# Substitutions in a minibinder against acyl carrier protein

The target was a bacterial acyl carrier protein.

Target sequence: MELEKLKEIIARELQHVKKEEITEDSRFVEDLNADSLDIVQIIMGIEEEFGIEIPEEASFQIKTVGEAHKAILKALGK

Starting binder sequence: SPPVPEAVKRELDELMEQAKAKMRIFEKYMARDTPLVRNSFAAAYGLLDKAKRIAEAAGDKNGVKLFIRAMNLVTRLHNLFVAAHQ

Computed backbone of the complex, before any changes:
């Protein structure tokens, strides 16, 4: 399940965030306390896990977990 | 490519943590155009550039990609900061 793997990546990169607290509505900055460079590391973790490339401009527009999930599905052709 | 030495990985991690600390200062105070804010951006960029150069020398292709993307983000935030204070 892509969403569950996404939550695992986020919890790995943000040490004080528990996977079960993450929802698709969770905002990386406001709710999960990510800084801008954390988001870069999360995006690269996603690319490595799923074997995809997220365009740099699209990565700047991802603000929520749900938006990241949609980007993963789009890159996988789903 | 040969594995990246553990000492190099630690140095790259330390540089990234230092850059994050500088970007937290920038992001916290960027509503005001001050030397603190401008210096924090410049320091973050310099730390990431140093990390990129170390990764290049070590053949750490994933690290190079990371630091280039981080530098692009920092540049984008700087451009937004400049536009906001014109």
């Amino acid at each position: 399940m892509e969403l569950e793997k996404l939550k695992e990546i986020i919890a790995r990169e943000l040490q004080h965030v528990k996977k079960e607290e993450i929802t698709e509505d969770s905002r990386f900055v406001e709710d999960l306390n990510a800084d801008s460079l954390d988001i870069v590391q999360i995006i690269m973790g996603i690319e490595e896990e799923f074997g995809i490339e997220i365009p740099e401009e699209a990565s700047f527009q991802i603000k929520t977990v749900g938006e990241a999930h949609k980007a993963i599905l789009k890159a996988l052709g789903k | 490519s040969p594995p990246v030495p553990e000492a190099v990985k630690r140095e790259l991690d330390e540089l990234m943590e230092q850059a994050k600390a500088k970007m937290r200062i920038f992001e916290k105070y960027m509503a005001r155009d001050t030397p603190l804010v401008r210096n924090s951006f410049a320091a973050a960029y310099g730390l990431l550039d140093k990390a990129k150069r170390i990764a290049e020398a070590a053949g750490d292709k994933n690290g190079v990609k990371l630091f280039i993307r981080a530098m692009n983000l920092v540049t984008r935030l700087h451009n937004l900061f400049v536009a906001a204070h014109q």

Binding was never measured; all structures and outcomes described here are computational predictions.

## The surface around target Asp35, Leu37 and Asp38

When Ala70→Thr was applied to the starting binder, predicted binding went down. Ala70, in binder helix 3, had only grazed target Leu37 and Val40. Threonine packed against Leu37, but binder Met16 lost its contact with that leucine, and binder Arg69 lost its hydrogen bond to the backbone of target Ile54. The branched side chain may have crowded the site. The starting sequence remained the working design.

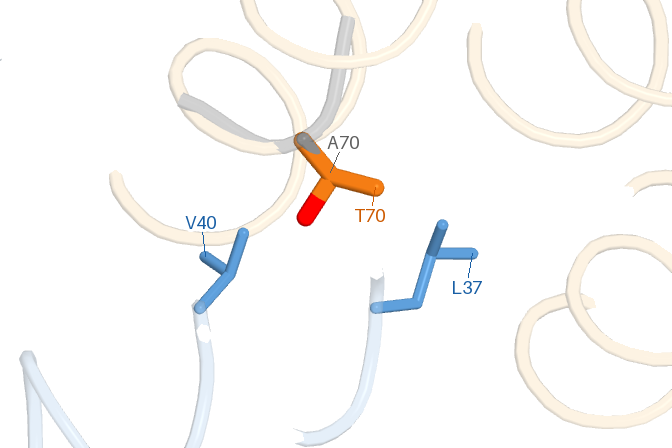
Ala70→Thr beside target Leu37 and Val40, with the old side chain in gray, the new one in orange and target residues in blue. These views use one predicted model apiece and draw its polar contacts as dashes; the text counts only contacts that most of the models share.

According to the prediction, the Arg24→Val mutant bound about as well as the working design. Arg24, in binder helix 1, had formed salt bridges with target Asp35 and Asp38. Valine scarcely reached Asp35, while binder Leu73 gained contact with target Leu37. These salt bridges seemed dispensable, perhaps because water competes well for such charges. The substitution was not retained.

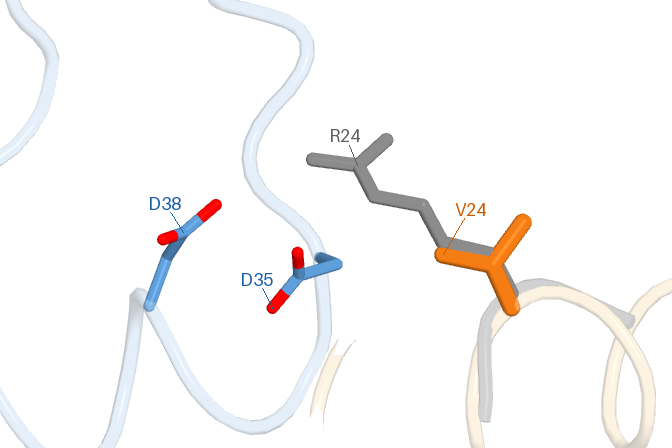
Arg24→Val with target Asp35 and Asp38.

With Lys20→Ile, the binder was predicted to hold the target far less firmly. Lys20, in binder helix 1, had rested against target Leu37, paired with Asp38 and hydrogen-bonded to Gln41. The mutant could not be placed reliably on the target and was discarded. Lysine offers both a nonpolar stem and a charged tip, and losing the tip probably mattered beside this acidic patch.

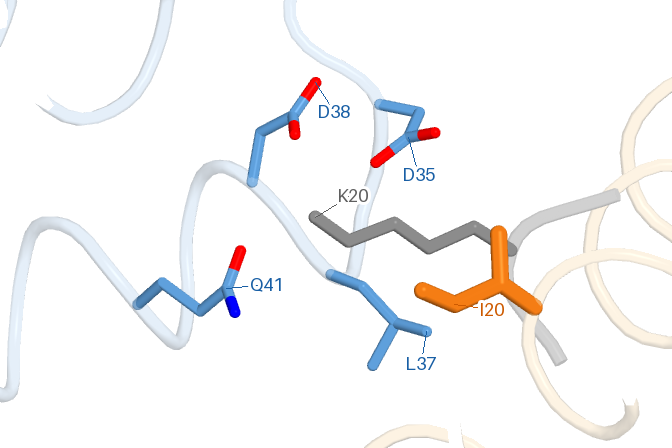
Lys20→Ile with target Asp35, Leu37, Asp38 and Gln41.

## The target surface from Asp35 to Glu47

Leu66→Ile + Arg69→Lys probably left the binder attached far less tightly, judging by the prediction. Both helix 3 positions still touched target Met44. However, binder residue 66 lost its packing against target Gln41, and residue 69 lost its salt bridge to target Glu47 and its hydrogen bond to the Ile54 backbone. This mutant alone could not separate the two effects, and the pair was dropped.

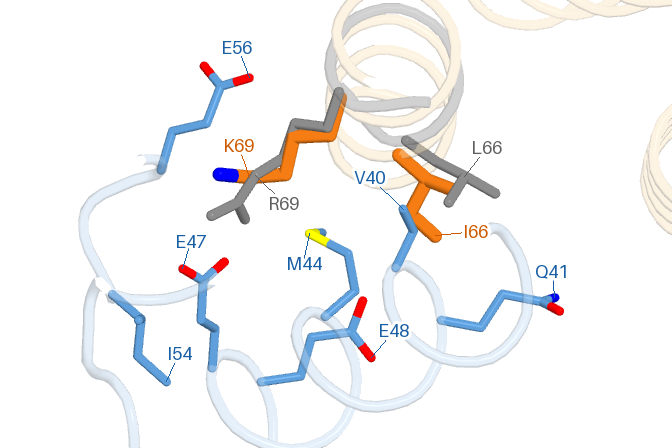
Leu66→Ile + Arg69→Lys with target residues including Gln41, Met44, Glu47 and Ile54.

Against the target, Lys20→Tyr + Arg24→Gly made for a far worse predicted binder, which was also dropped. No dependable binding arrangement emerged. The substitutions removed the helix 1 charges that had faced target Asp35 and Asp38, and glycine may also have destabilized the helix. Given the earlier single substitutions, loss of binder Lys20 was the likelier cause.

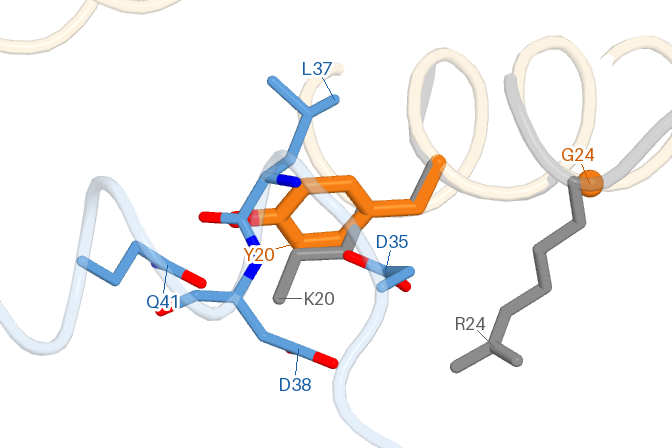
Lys20→Tyr + Arg24→Gly laid onto the working design's pose, with target Asp35, Leu37, Asp38 and Gln41.

When Arg69→Lys was applied alone, computed binding stayed essentially flat, and arginine was kept. Lysine preserved the packing against target Met44 and the salt bridge to Glu47, giving up only the hydrogen bond to the Ile54 backbone. That bond therefore appeared to matter little. The earlier large loss now pointed to Leu66→Ile, either by itself or in combination with the lysine.

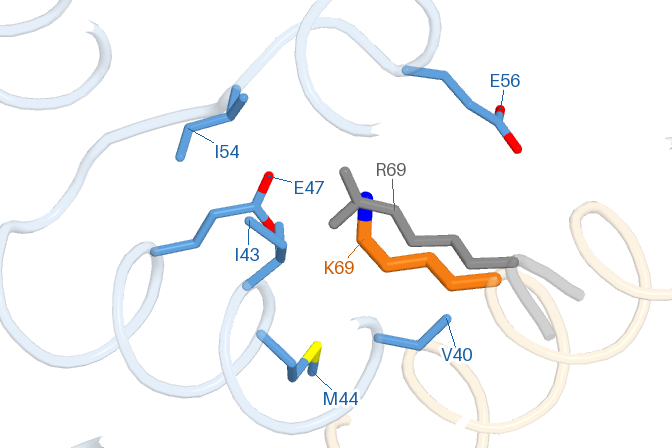
Arg69→Lys with target residues including Met44, Glu47 and Ile54.

According to the prediction, the Lys65→Val + Arg69→Trp mutant bound far worse than the working design. Both original helix 3 residues had lain against target Met44 and formed salt bridges with Glu47. Valine still met Met44, and tryptophan spread across target Val40, Ile43, Met44 and Glu47, but neither could pair with the charge. Broader nonpolar contact apparently did not compensate, and neither substitution was kept.

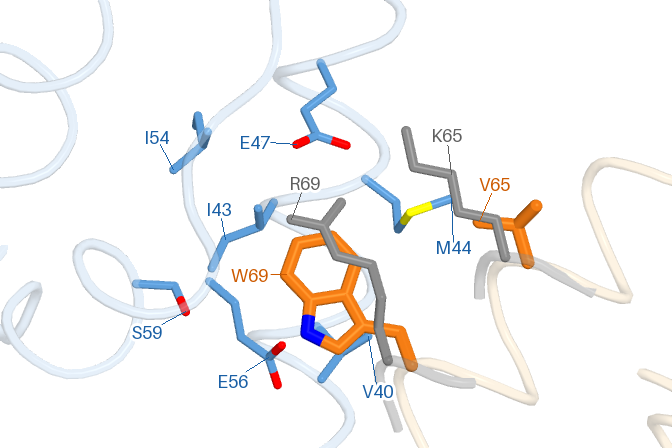
Lys65→Val + Arg69→Trp with target residues including Val40, Ile43, Met44 and Glu47.

With Glu27→Asp + Leu77→Val, the modelled binder held the target less firmly. Glu27, in binder helix 1, had hydrogen-bonded to target Ser36, whereas the shorter aspartate merely brushed Asp35. In helix 3, valine gave up the faint contact that Leu77 had made with target Ser36. Binder Leu73 gained packing against target Leu37, and binder Arg24 lost its packing against target Asp35. Reduced reach at position 27 was a plausible cause, although it was not isolated. The pair was set aside.

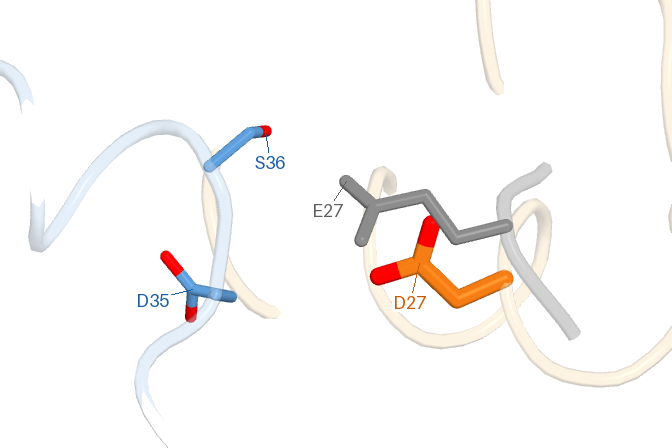
Glu27→Asp with target Asp35 and Ser36.

Lys65→Tyr + Val74→Met likely left the binder less tightly bound, as computed, and was not adopted. Tyrosine kept the contact with target Met44 but lost the salt bridge to Glu47. Farther along helix 3, Val74 had skimmed target Leu37, while methionine found no stable partner. Binder Arg69 also came away from target Met44. New contacts from binder Glu27, Leu48 and Leu80 to the target's Ser36 backbone, Leu37 and Phe60, respectively, seemed insufficient to offset these losses.

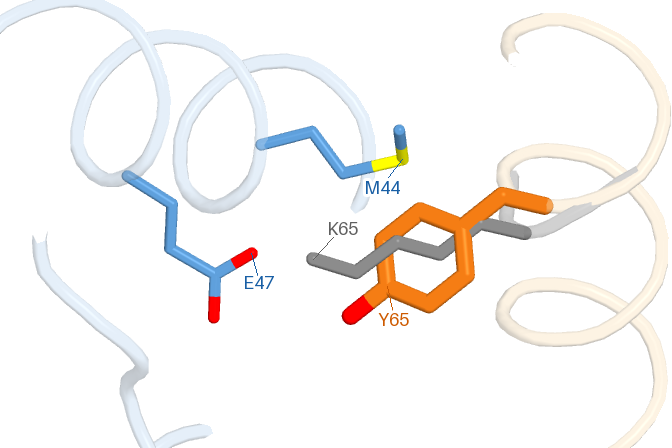
Lys65→Tyr with target Met44 and Glu47.

## The helical face around target Gln41, Met44 and Glu48

Against the target, Asn62→Arg made for a better predicted binder. Asn62, in binder helix 3, had made only marginal contact with target Met44. Arginine packed against Met44 and Glu48 and formed a salt bridge with the latter, so its length and charge probably suited this acidic border. Leu48 of binder helix 2 also gained contact with target Leu37, while binder Arg69 lost its hydrogen bond to the target Ile54 backbone. This mutant became the working design.

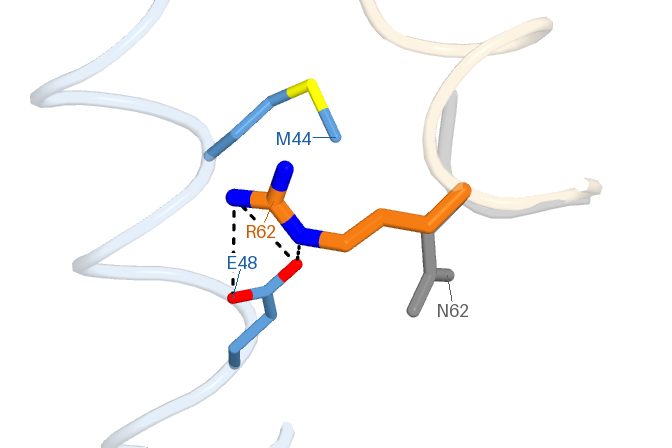
Asn62→Arg with target Met44 and Glu48.

When Lys20→Trp was applied to this design, predicted binding fell sharply. Lysine had packed against target Asp35, Leu37 and Asp38, with a salt bridge to Asp38 and a hydrogen bond to Gln41. Tryptophan instead lay against target Leu37, Val40, Gln41 and Met44, and the binder shifted. Its Met16 left target Leu37, and its Arg24 exchanged packing against target Asp35 for contacts with Leu37 and Gln41. Binder Glu27 lost its hydrogen bond to target Ser36 and approached the like charge of Asp35. The ring was not kept, and the shift suggested that lysine helped hold helix 1 in register.

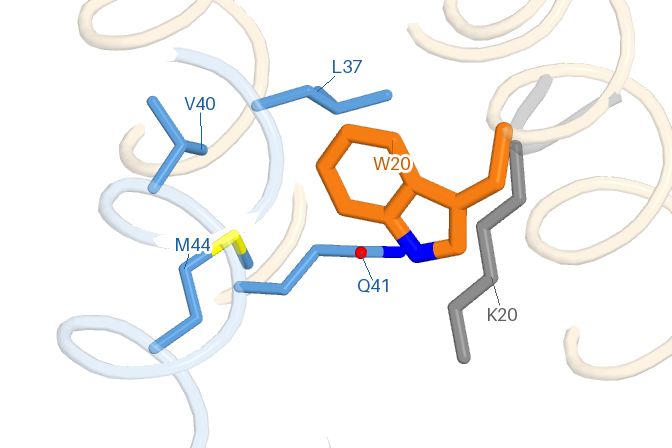
Lys20→Trp with target Leu37, Val40, Gln41 and Met44, showing the old binder laid onto the new pose.

According to the prediction, the Arg69→Leu + Asn72→Gln mutant bound far worse than the working design. In helix 3, leucine still touched target Met44 but could not pair with Glu47, and glutamine lost the hydrogen bond that Asn72 had made to target Glu56. The salt bridge from binder Arg76 to target Glu57 also disappeared, as did packing of binder Arg24 and Leu48 against target Asp35 and Leu37, respectively. Either substitution could have been responsible, and both were discarded.

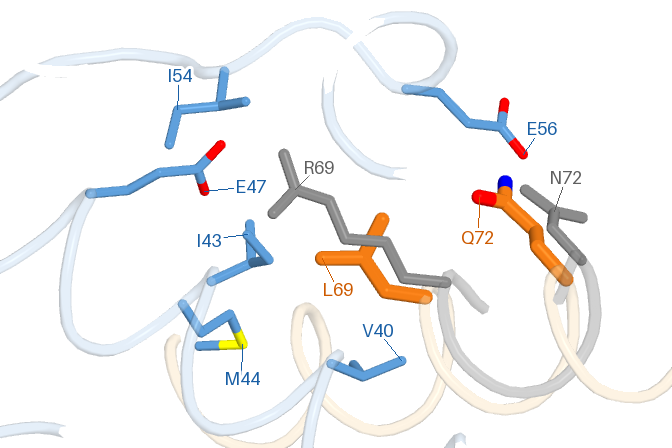
Arg69→Leu + Asn72→Gln with target residues including Met44, Glu47 and Glu56.

## The patch around target Ser36 and Phe60

With Ala70→Ser + Arg76→His, the binder was predicted to hold the target more firmly. Serine, like alanine, only grazed target Leu37 and Val40. Histidine, farther along helix 3, kept the packing against target Phe60 but gave up the salt bridge to Glu57. Binder Asn72 gained packing against target Glu56, while binder Arg24 lost it against target Asp35. A compact ring may have suited the phenylalanine, although the contacts did not clearly explain the gain. Both substitutions entered the working design.

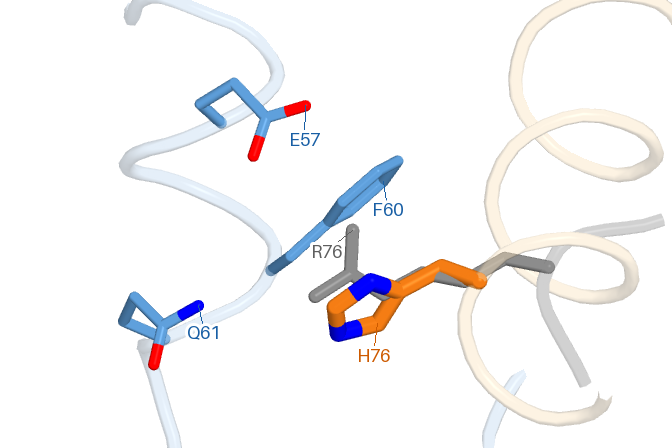
Arg76→His with target Glu57, Phe60 and Gln61.

Leu73→Met probably left the binder more tightly bound, as modelled, and was carried forward. This helix 3 position packed against target Ser36, Val40 and Phe60 both before and after, while binder Glu27 gained contact with target Asp35. Because the partners of position 73 were unchanged, the benefit may have come from a closer fit of the flexible, unbranched methionine.

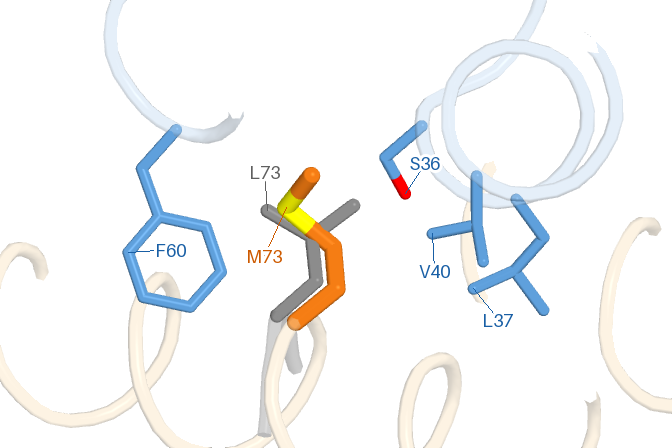
Leu73→Met with target Ser36, Leu37, Val40 and Phe60.

Against the target, Leu77→Arg made for an essentially unchanged binder in the prediction. Leucine had only brushed target Ser36, and arginine came near the positive charge of target Lys63. The lack of a clear penalty suggested a peripheral site where solvent could screen the repulsion. Leucine was retained.

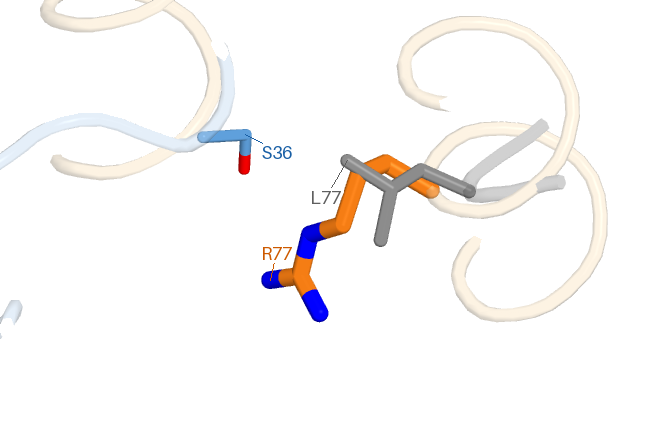
Leu77→Arg with target Ser36.

## Binder helix 3 opposite target Leu37 to Glu47

When Lys65→Tyr was applied alone, predicted binding stayed about level, and lysine was kept. Tyrosine maintained contact with target Met44 and replaced the salt bridge to Glu47 with a hydrogen bond. Binder Arg69 regained its bond to the target Ile54 backbone and packed against Glu56, while binder Leu66 lost contact with target Gln41. This tolerance implicated Val74→Met in the earlier paired mutant, although the surrounding sequence had since changed.

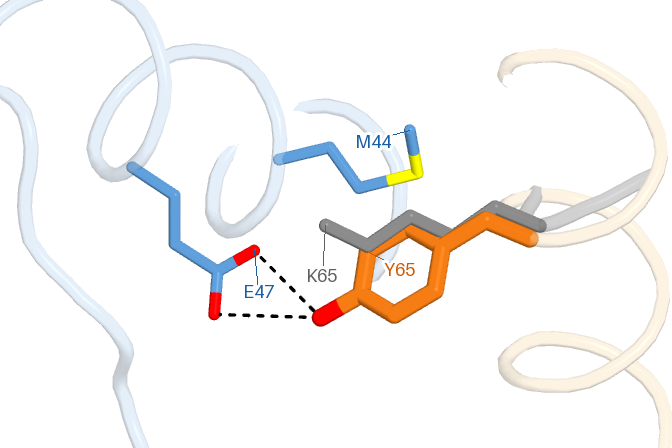
Lys65→Tyr beside target Met44 and Glu47.

According to the prediction, the Ser70→Ala mutant bound much like the working design, so serine stayed. Both small side chains made only glancing contact with target Leu37 and Val40. This reversion suggested that Arg76→His had supplied the gain when the two were introduced together.

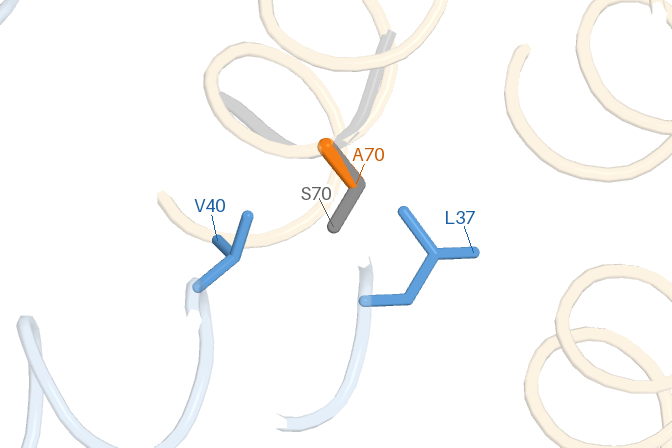
Ser70→Ala with target Leu37 and Val40.

## The whole interface

The best design carried Asn62→Arg + Ala70→Ser + Leu73→Met + Arg76→His. It was predicted to bind far better than the starting binder, and its interface was modelled with confidence.

Final binder sequence: SPPVPEAVKRELDELMEQAKAKMRIFEKYMARDTPLVRNSFAAAYGLLDKAKRIAEAAGDKRGVKLFIRSMNMVTHLHNLFVAAHQ

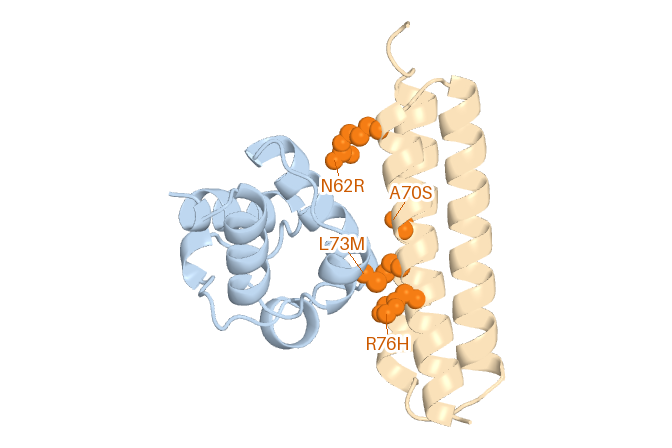
The final complex, with the target in pale blue, the binder in pale orange and side chains that differ from the start as orange spheres.

The predictions favored a binder that covered target Leu37, Val40, Met44 and Phe60 while pairing with nearby acidic and polar groups. In binder helix 1, they called for lysine at position 20, facing target Asp38 and Gln41, and probably the full reach of glutamate at 27 for target Ser36. Binder Met16, Met23 and Leu48 supplied nonpolar cover for target Leu37.

In binder helix 3, they favored long, positive side chains at 62 and 69, lying across target Met44 to reach Glu48 and Glu47. Methionine at 73 and probably histidine at 76 suited the target's Phe60 patch. Leucine at 66 and asparagine at 72 appeared worth keeping, although each was changed only in a pair. Binder positions 24, 65 and 77 tolerated the single substitutions tried.

The predictions disfavored nonpolar or aromatic residues at binder position 20, threonine in place of a small residue at 70, and the paired substitutions that removed the positive charge at 69. Extra packing did not rescue predicted binding when the salt bridges from positions 20 or 69 were lost.